The target is UPF0125 protein E6H57_08015 from Pseudomonadota.

Target sequence: MATIRVEVVYARPEGADAVTVRLASDATVADALVASGILQRHPEALGSKVGIFGKLVAHDVRIADGDRVEIYRPLAIDPKEARRARAKQSKAARARRKRVR

Starting nanobody, numbered sequentially along the chain: QVQLQESGGGLVQPGGSLRLSCAASGSTSGSLFMGWYRQTPGNQRELVATILSDGGTIYADSLKGRFTISRENAENTVYLQMNSLKPEDTAIYYCKYLQQTGEGEFAAYWGQGTQVTVSS

All structures and binding changes described here are computational predictions, not experimental observations.

## Variant 1: E105L

The interaction made by the E105L variant is predicted to lose strength against the starting design. The binder's Glu105, in CDR3, lies against Arg22 on a target strand and forms a salt bridge with it. Leucine can offer a nonpolar surface to the arginine but cannot pair with its charge, and the variant has no reliable modelled pose. The salt bridge may therefore matter in this particular setting. The starting design stays in place.

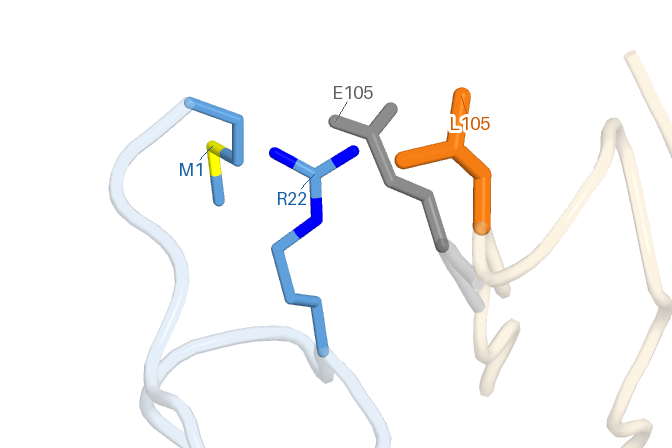
E105L beside the target's Met1 and Arg22, with the old side chain in gray, the new one in orange and target residues in blue. Throughout, dashed lines are the polar contacts of just the one model drawn; the text goes by what most predictions agree on, which may be fewer bonds.

## Variant 2: D54S, K96S, A108Y

With D54S, K96S and A108Y in place, predicted binding falls. In the starting design, Asp54 in CDR2 rests on the target's Gln40. In CDR3, Lys96 hydrogen-bonds to the target's Thr28 and forms a salt bridge with Asp31, which the binder's Ala108 only grazes.

Serine is too short and uncharged to do the lysine's job, and tyrosine adds bulk beside the same aspartate. Either could be costly, but the new contacts are uncertain and no replacement can be singled out. None is kept.

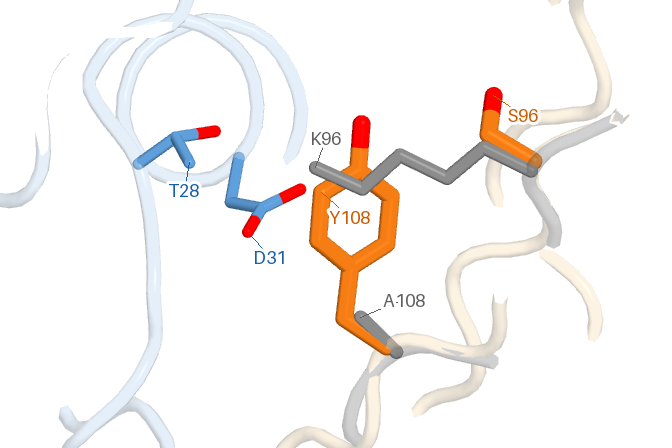
A108Y and K96S near the target's Thr28 and Asp31, with the variant laid onto the earlier design's pose.

## Variant 3: D54S, I58L

If the binder undergoes D54S and I58L, its complex with the target is expected to form less readily. Both positions are in CDR2, where Asp54 meets the target's Gln40 and Ile58 packs against its Leu39 and Leu46. Leucine is as hydrophobic as isoleucine but branches farther from the backbone, so it may fit differently. The shorter serine could also be responsible, since it appears in the previous variant too. No dependable pose emerges to settle the question, and both are dropped.

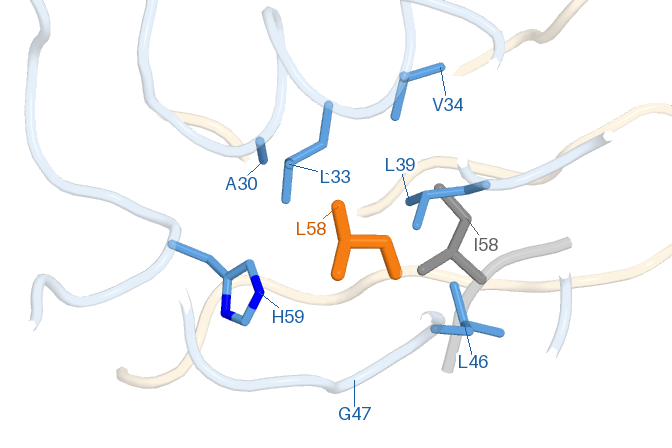
I58L among target residues including Val34, Leu39, Leu46 and His59.

## Variant 4: L32M, A108H

The L32M and A108H replacements greatly boost predicted affinity for the target. Leu32 in CDR1 only brushes the target's helical Val34 and Ala35, whereas the longer, more flexible Met32 settles against Val34. Ala108 hardly reaches the target's Asp31, whereas His108 lies against the loop residue Asp26 and hydrogen-bonds to it. Elsewhere, the backbone of the binder's framework residue Leu47 gains a hydrogen bond to the target's Asp60.

Both positions go from marginal to substantial contact, which plausibly explains the gain, although this variant cannot divide the credit. It becomes the best design so far.

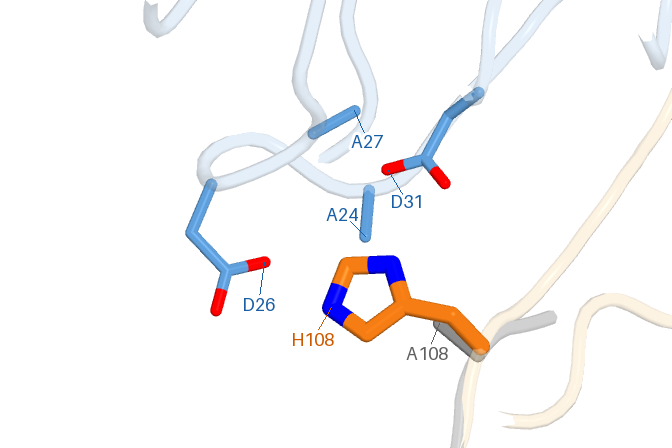
A108H near the target's Ala24, Asp26, Ala27 and Asp31, with the old binder laid onto the new pose.

## Variant 5: F106V

The interaction made by the F106V variant is predicted to be far weaker than that of the best design so far. Phe106 in CDR3 sits against the target's Val21, Leu23 and Ala35, a hydrophobic patch between strand and helix, and makes a backbone-to-backbone hydrogen bond with Arg22. The valine variant cannot be placed with confidence. Valine is nonpolar too, so the likely problem is that it is too small to span the patch. Phe106 stays.

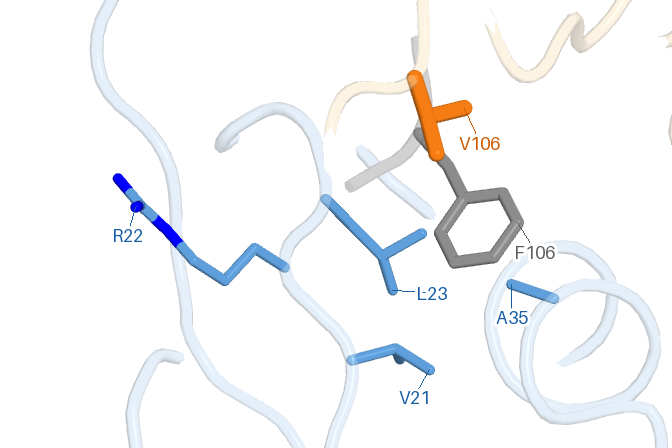
F106V against the target's Val21, Arg22, Leu23 and Ala35, with the variant laid onto the earlier design's pose.

## Variant 6: I58H, F106W

With I58H and F106W in place, computed binding drops sharply. In the best design so far, Ile58 contacts the target's Leu46 and His59, and histidine brings a more polar ring to that spot. Tryptophan keeps position 106 aromatic, but its fused rings may be too broad for the space beside the target's Val21, Leu23 and Ala35. The pose is too uncertain to show which change does the damage, and neither is carried forward.

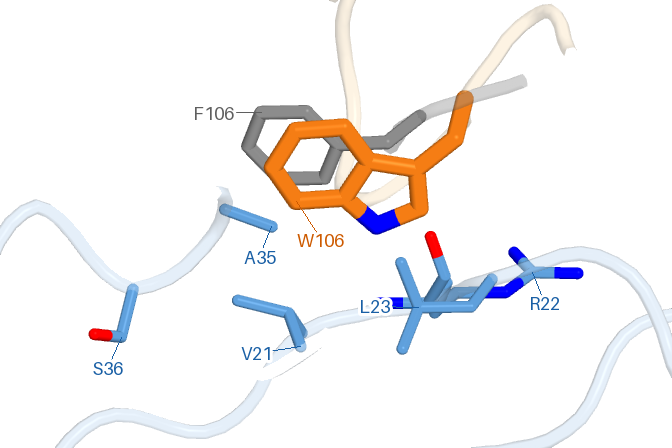
F106W near the target's Val21, Leu23, Ala35 and Ser36, with the variant laid onto the earlier design's pose.

## Variant 7: E105K, F106D

If the binder undergoes E105K and F106D, the complex is predicted to form much less readily. Lysine puts a positive charge where Glu105 pairs with the target's positive Arg22. Aspartate puts a small, charged group where Phe106 covers the hydrophobic patch. Charge repulsion and the cost of burying a carboxylate are both plausible causes, though there is no trustworthy pose in which to check them. Both replacements are discarded.

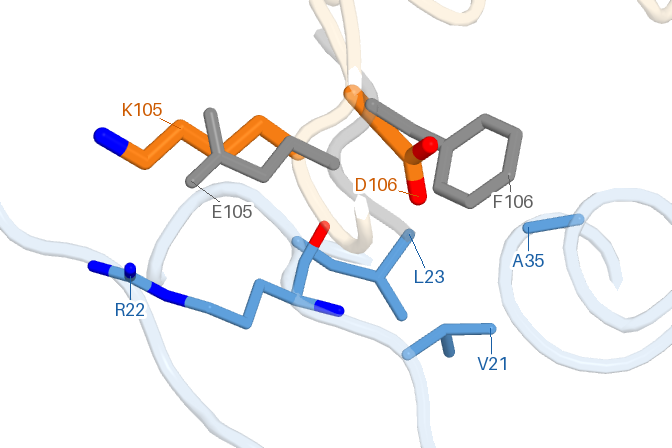
F106D and E105K near the target's Val21, Arg22, Leu23 and Ala35, with the variant laid onto the earlier design's pose.

## Variant 8: G56E, L98S

The G56E and L98S replacements severely compromise predicted affinity. Gly56 in CDR2 just skims the target's Leu46, while Leu98 in CDR3 lies along the target helix at Asp31, Val34 and Ala35. Serine would leave much of that helical surface uncovered, and glutamate would add charge near a leucine while removing glycine's backbone freedom. These remain inferences because the variant's position on the target is unresolved. The best design so far is unchanged.

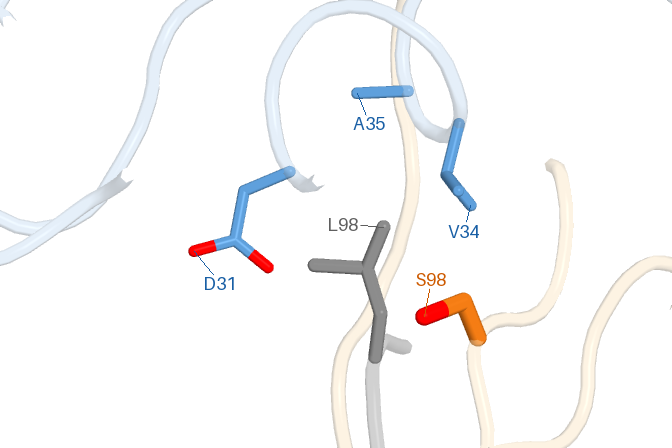
L98S facing the target's Asp31, Val34 and Ala35.

## Variant 9: L52I, F106S

The interaction made by the L52I and F106S variant is predicted to lose a great deal of strength. Leu52 in CDR2 packs against the target's Val34 and Leu39, and isoleucine changes its shape while keeping it nonpolar. Serine at 106 removes the ring from the target's Val21, Leu23 and Ala35. No reliable pose results. The lost ring is the likelier cause, given the outcome of F106V alone, but L52I may contribute. Neither is kept.

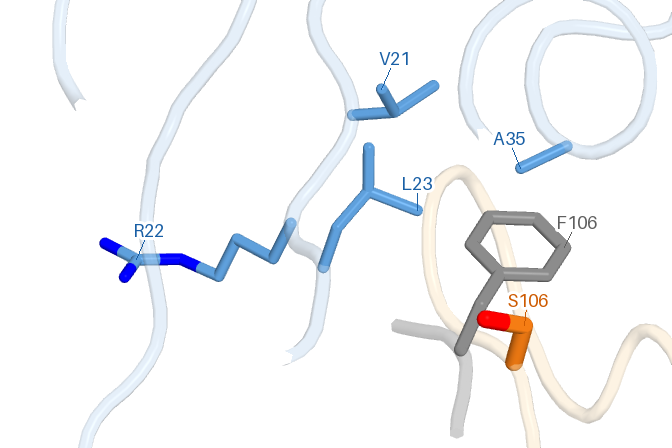
F106S beside the target's Val21, Arg22, Leu23 and Ala35.

## Variant 10: L52M, T57I

With L52M and T57I in place, predicted binding rises. Met52 covers the same target residues as Leu52, Val34 and Leu39, and its unbranched chain may adapt to them more easily. Ile57, like the threonine it replaces, makes only glancing contact with the target's Leu46.

The binder's framework Glu46 also no longer sits close to the target's Asp60, which may ease repulsion between like charges. The contacts at the two replaced positions do not explain the gain by themselves. Both replacements join the best design so far.

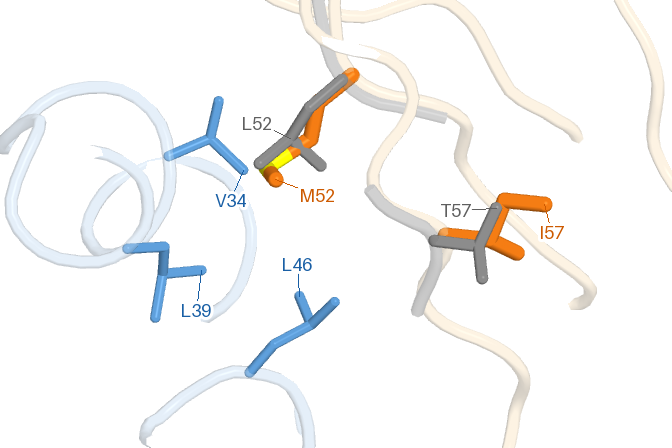
L52M and T57I near the target's Val34, Leu39 and Leu46.

## Variant 11: G104R

If the binder undergoes G104R, the complex is expected to form more readily. Gly104 in CDR3 contributes only a backbone hydrogen bond with the backbone of the target's Arg22. Arg104 preserves that bond and adds packing against Val19 on the target strand. Arginine has a long nonpolar stem that can lie on a valine while its charged tip stays in water, so the benefit probably comes from added surface contact. G104R is carried forward.

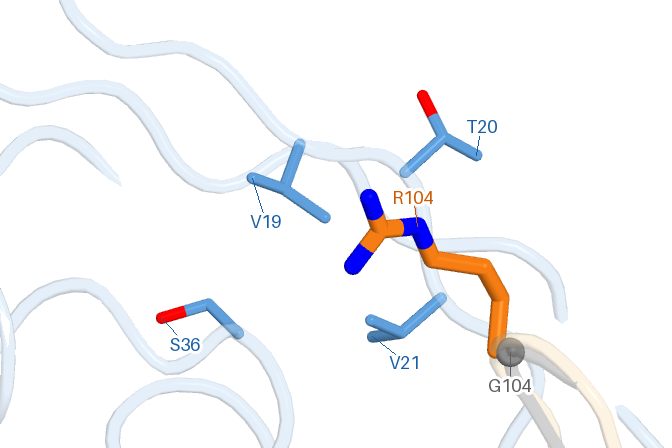
G104R near the target's Val19, Thr20, Val21 and Ser36.

## Variant 12: F33I, D54N, I58T

The F33I, D54N and I58T replacements sharply reduce predicted affinity. In the best design so far, Phe33 in CDR1 rests on the target's Asp31 and Val34, Asp54 scarcely meets Gln40, and Ile58 leans on His59. The variant swaps a ring for a branched chain, removes a charge, and makes position 58 smaller and more polar. Its pose is indeterminate, so the loss cannot be traced to any one change. All three are set aside.

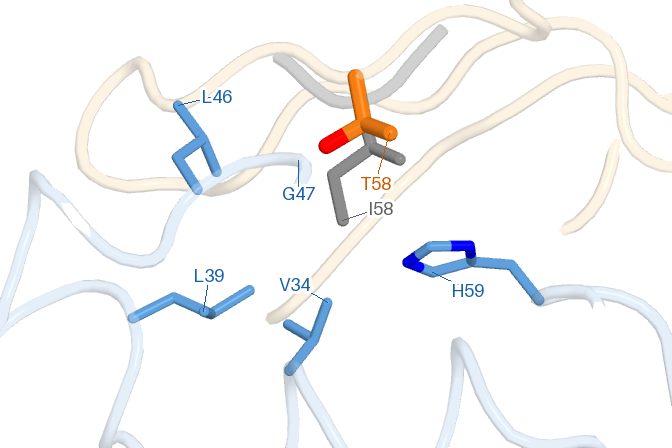
I58T near the target's Leu39, Leu46 and His59, with the variant laid onto the earlier design's pose.

## Variant 13: G56V, I58T, E105Q

The interaction made by the G56V, I58T and E105Q variant is predicted to be much weaker than that of the best design so far. Valine adds bulk where Gly56 grazes the target's Leu46, and threonine again trims the side chain facing His59. Glu105 by now packs against the target's Arg22 without a salt bridge, so glutamine has no such bond to break. That makes the CDR2 changes reasonable suspects, but the model offers no firm pose to confirm it. None is adopted.

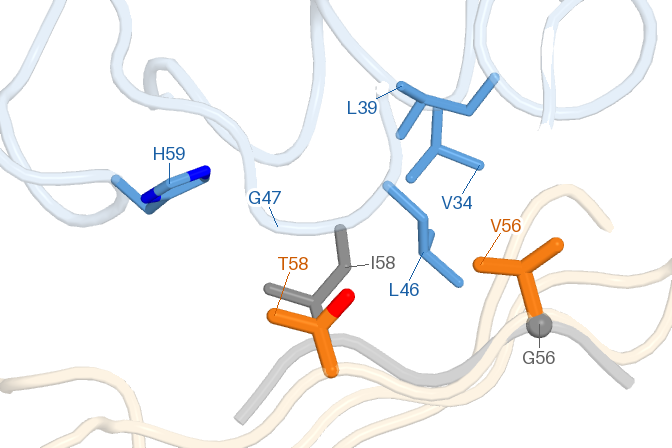
I58T and G56V near the target's Leu39, Leu46 and His59, with the variant laid onto the earlier design's pose.

## Variant 14: H108G

With H108G in place, predicted binding falls steeply. His108 packs against and hydrogen-bonds to the target's Asp26, whereas Gly108 does neither and only skirts Asp31. The whole pose shifts: the binder's Phe33 leaves the target's Asp31, framework Tyr37 loses its hydrogen bond to Thr28, and the Leu47 backbone loses its bond to Asp60.

Because this is a single replacement, it suggests that the histidine helps hold the nanobody in an orientation that supports distant contacts. His108 stays.

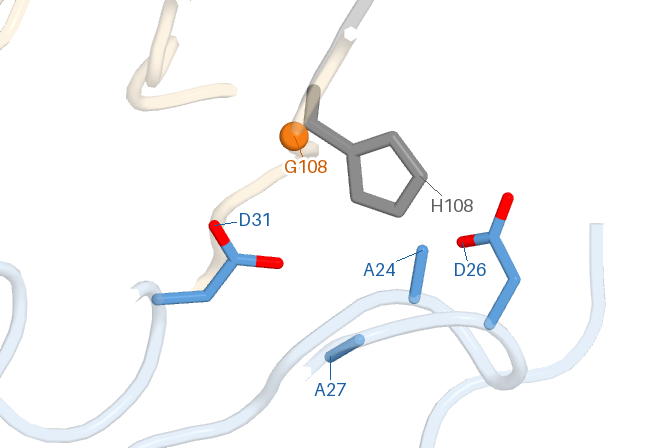
H108G near the target's Ala24, Asp26, Ala27 and Asp31.

## Variant 15: D54T, R104G, H108L

If the binder undergoes D54T, R104G and H108L, the complex is predicted to form far less readily. Thr54 makes fuller contact with the target's Gln40 than Asp54 does. Gly104 keeps the backbone bond to Arg22 but gives up Val19. Leu108 lies against the target's Ala24, Ala27 and Asp31, but cannot supply histidine's hydrogen bond to Asp26.

Other CDR3 contacts also disappear: Leu98 with the target's Asp31, Glu105 with Arg22, and the backbone bond from Phe106 to Arg22. The new packing apparently cannot offset these losses, in keeping with the single replacements at 104 and 108. The variant is dropped.

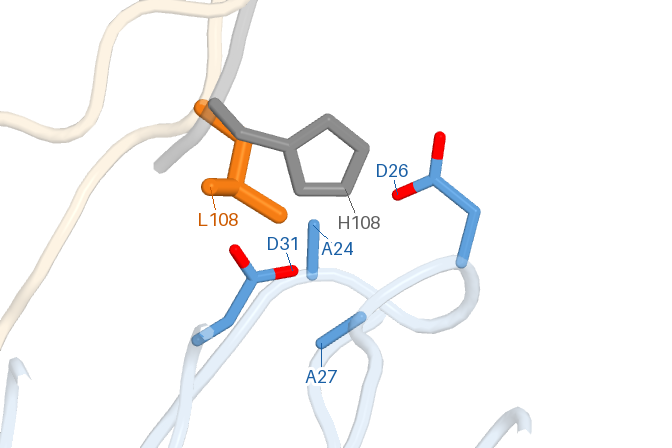
H108L near the target's Ala24, Asp26, Ala27 and Asp31.

## Variant 16: F33S, E105L, F106Y

The F33S, E105L and F106Y replacements boost predicted affinity. Ser33 stays against the target's Val34 but gives up phenylalanine's contact with Asp31. Leu105 packs on Arg22, as Glu105 did. Tyr106 retains the contacts with Val21, Leu23 and Ala35 and the backbone bond to Arg22, and adds a hydrogen bond to the backbone of Ala35. The binder's Tyr37 also gains packing against the target's Thr28.

Tyrosine offers the same ring as phenylalanine plus a hydroxyl, an appealing explanation that this combined variant cannot isolate. E105L lowered predicted binding in the starting design, but here it has no salt bridge to remove, which may be why it is tolerated. All three replacements are kept.

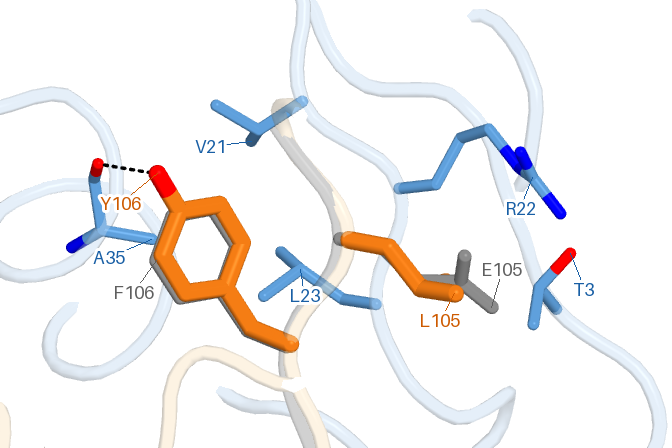
F106Y and E105L near the target's Thr3, Val21, Arg22, Leu23 and Ala35.

## The resulting design

Variant 16 is the best design overall, with a confidently modelled interface and much stronger predicted binding than the start. It carries L32M, F33S, L52M, T57I, G104R, E105L, F106Y and A108H.

Final sequence: QVQLQESGGGLVQPGGSLRLSCAASGSTSGSMSMGWYRQTPGNQRELVATIMSDGGIIYADSLKGRFTISRENAENTVYLQMNSLKPEDTAIYYCKYLQQTGERLYAHYWGQGTQVTVSS

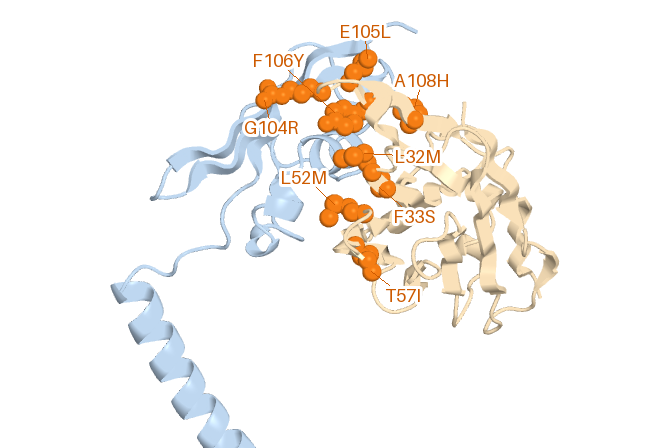
The whole final complex, with the target in pale blue, the binder in pale orange and side chains that differ from the start as orange spheres.

## What the predictions favor

The predictions favor a CDR3 that pairs with the target's backbone at Arg22 and places a phenylalanine or tyrosine, at binder position 106, over Val21, Leu23 and Ala35. They also favor histidine at 108 to hydrogen-bond with the target's Asp26, and a long side chain such as arginine at 104 to reach Val19. Position 105 can be acidic or nonpolar, apparently depending on whether the pose allows a salt bridge with Arg22.

The target's helical surface at Val34, Ala35 and Leu39 suits nonpolar side chains, supplied by the binder's Met32, Met52 and Leu98, while position 33 can be as small as serine. The binder's Lys96 balances the target's Asp31, and framework Tyr37 and the Leu47 backbone hydrogen-bond to Thr28 and Asp60.

The predictions argue against shrinking position 106 or removing His108, and less directly against tryptophan or a charge at 106 and an acidic side chain close to the target's Asp60. Every variant that changes the binder's Asp54, Gly56 or Ile58 also fares worse, but always alongside other replacements, so the case for preserving each of them is tentative.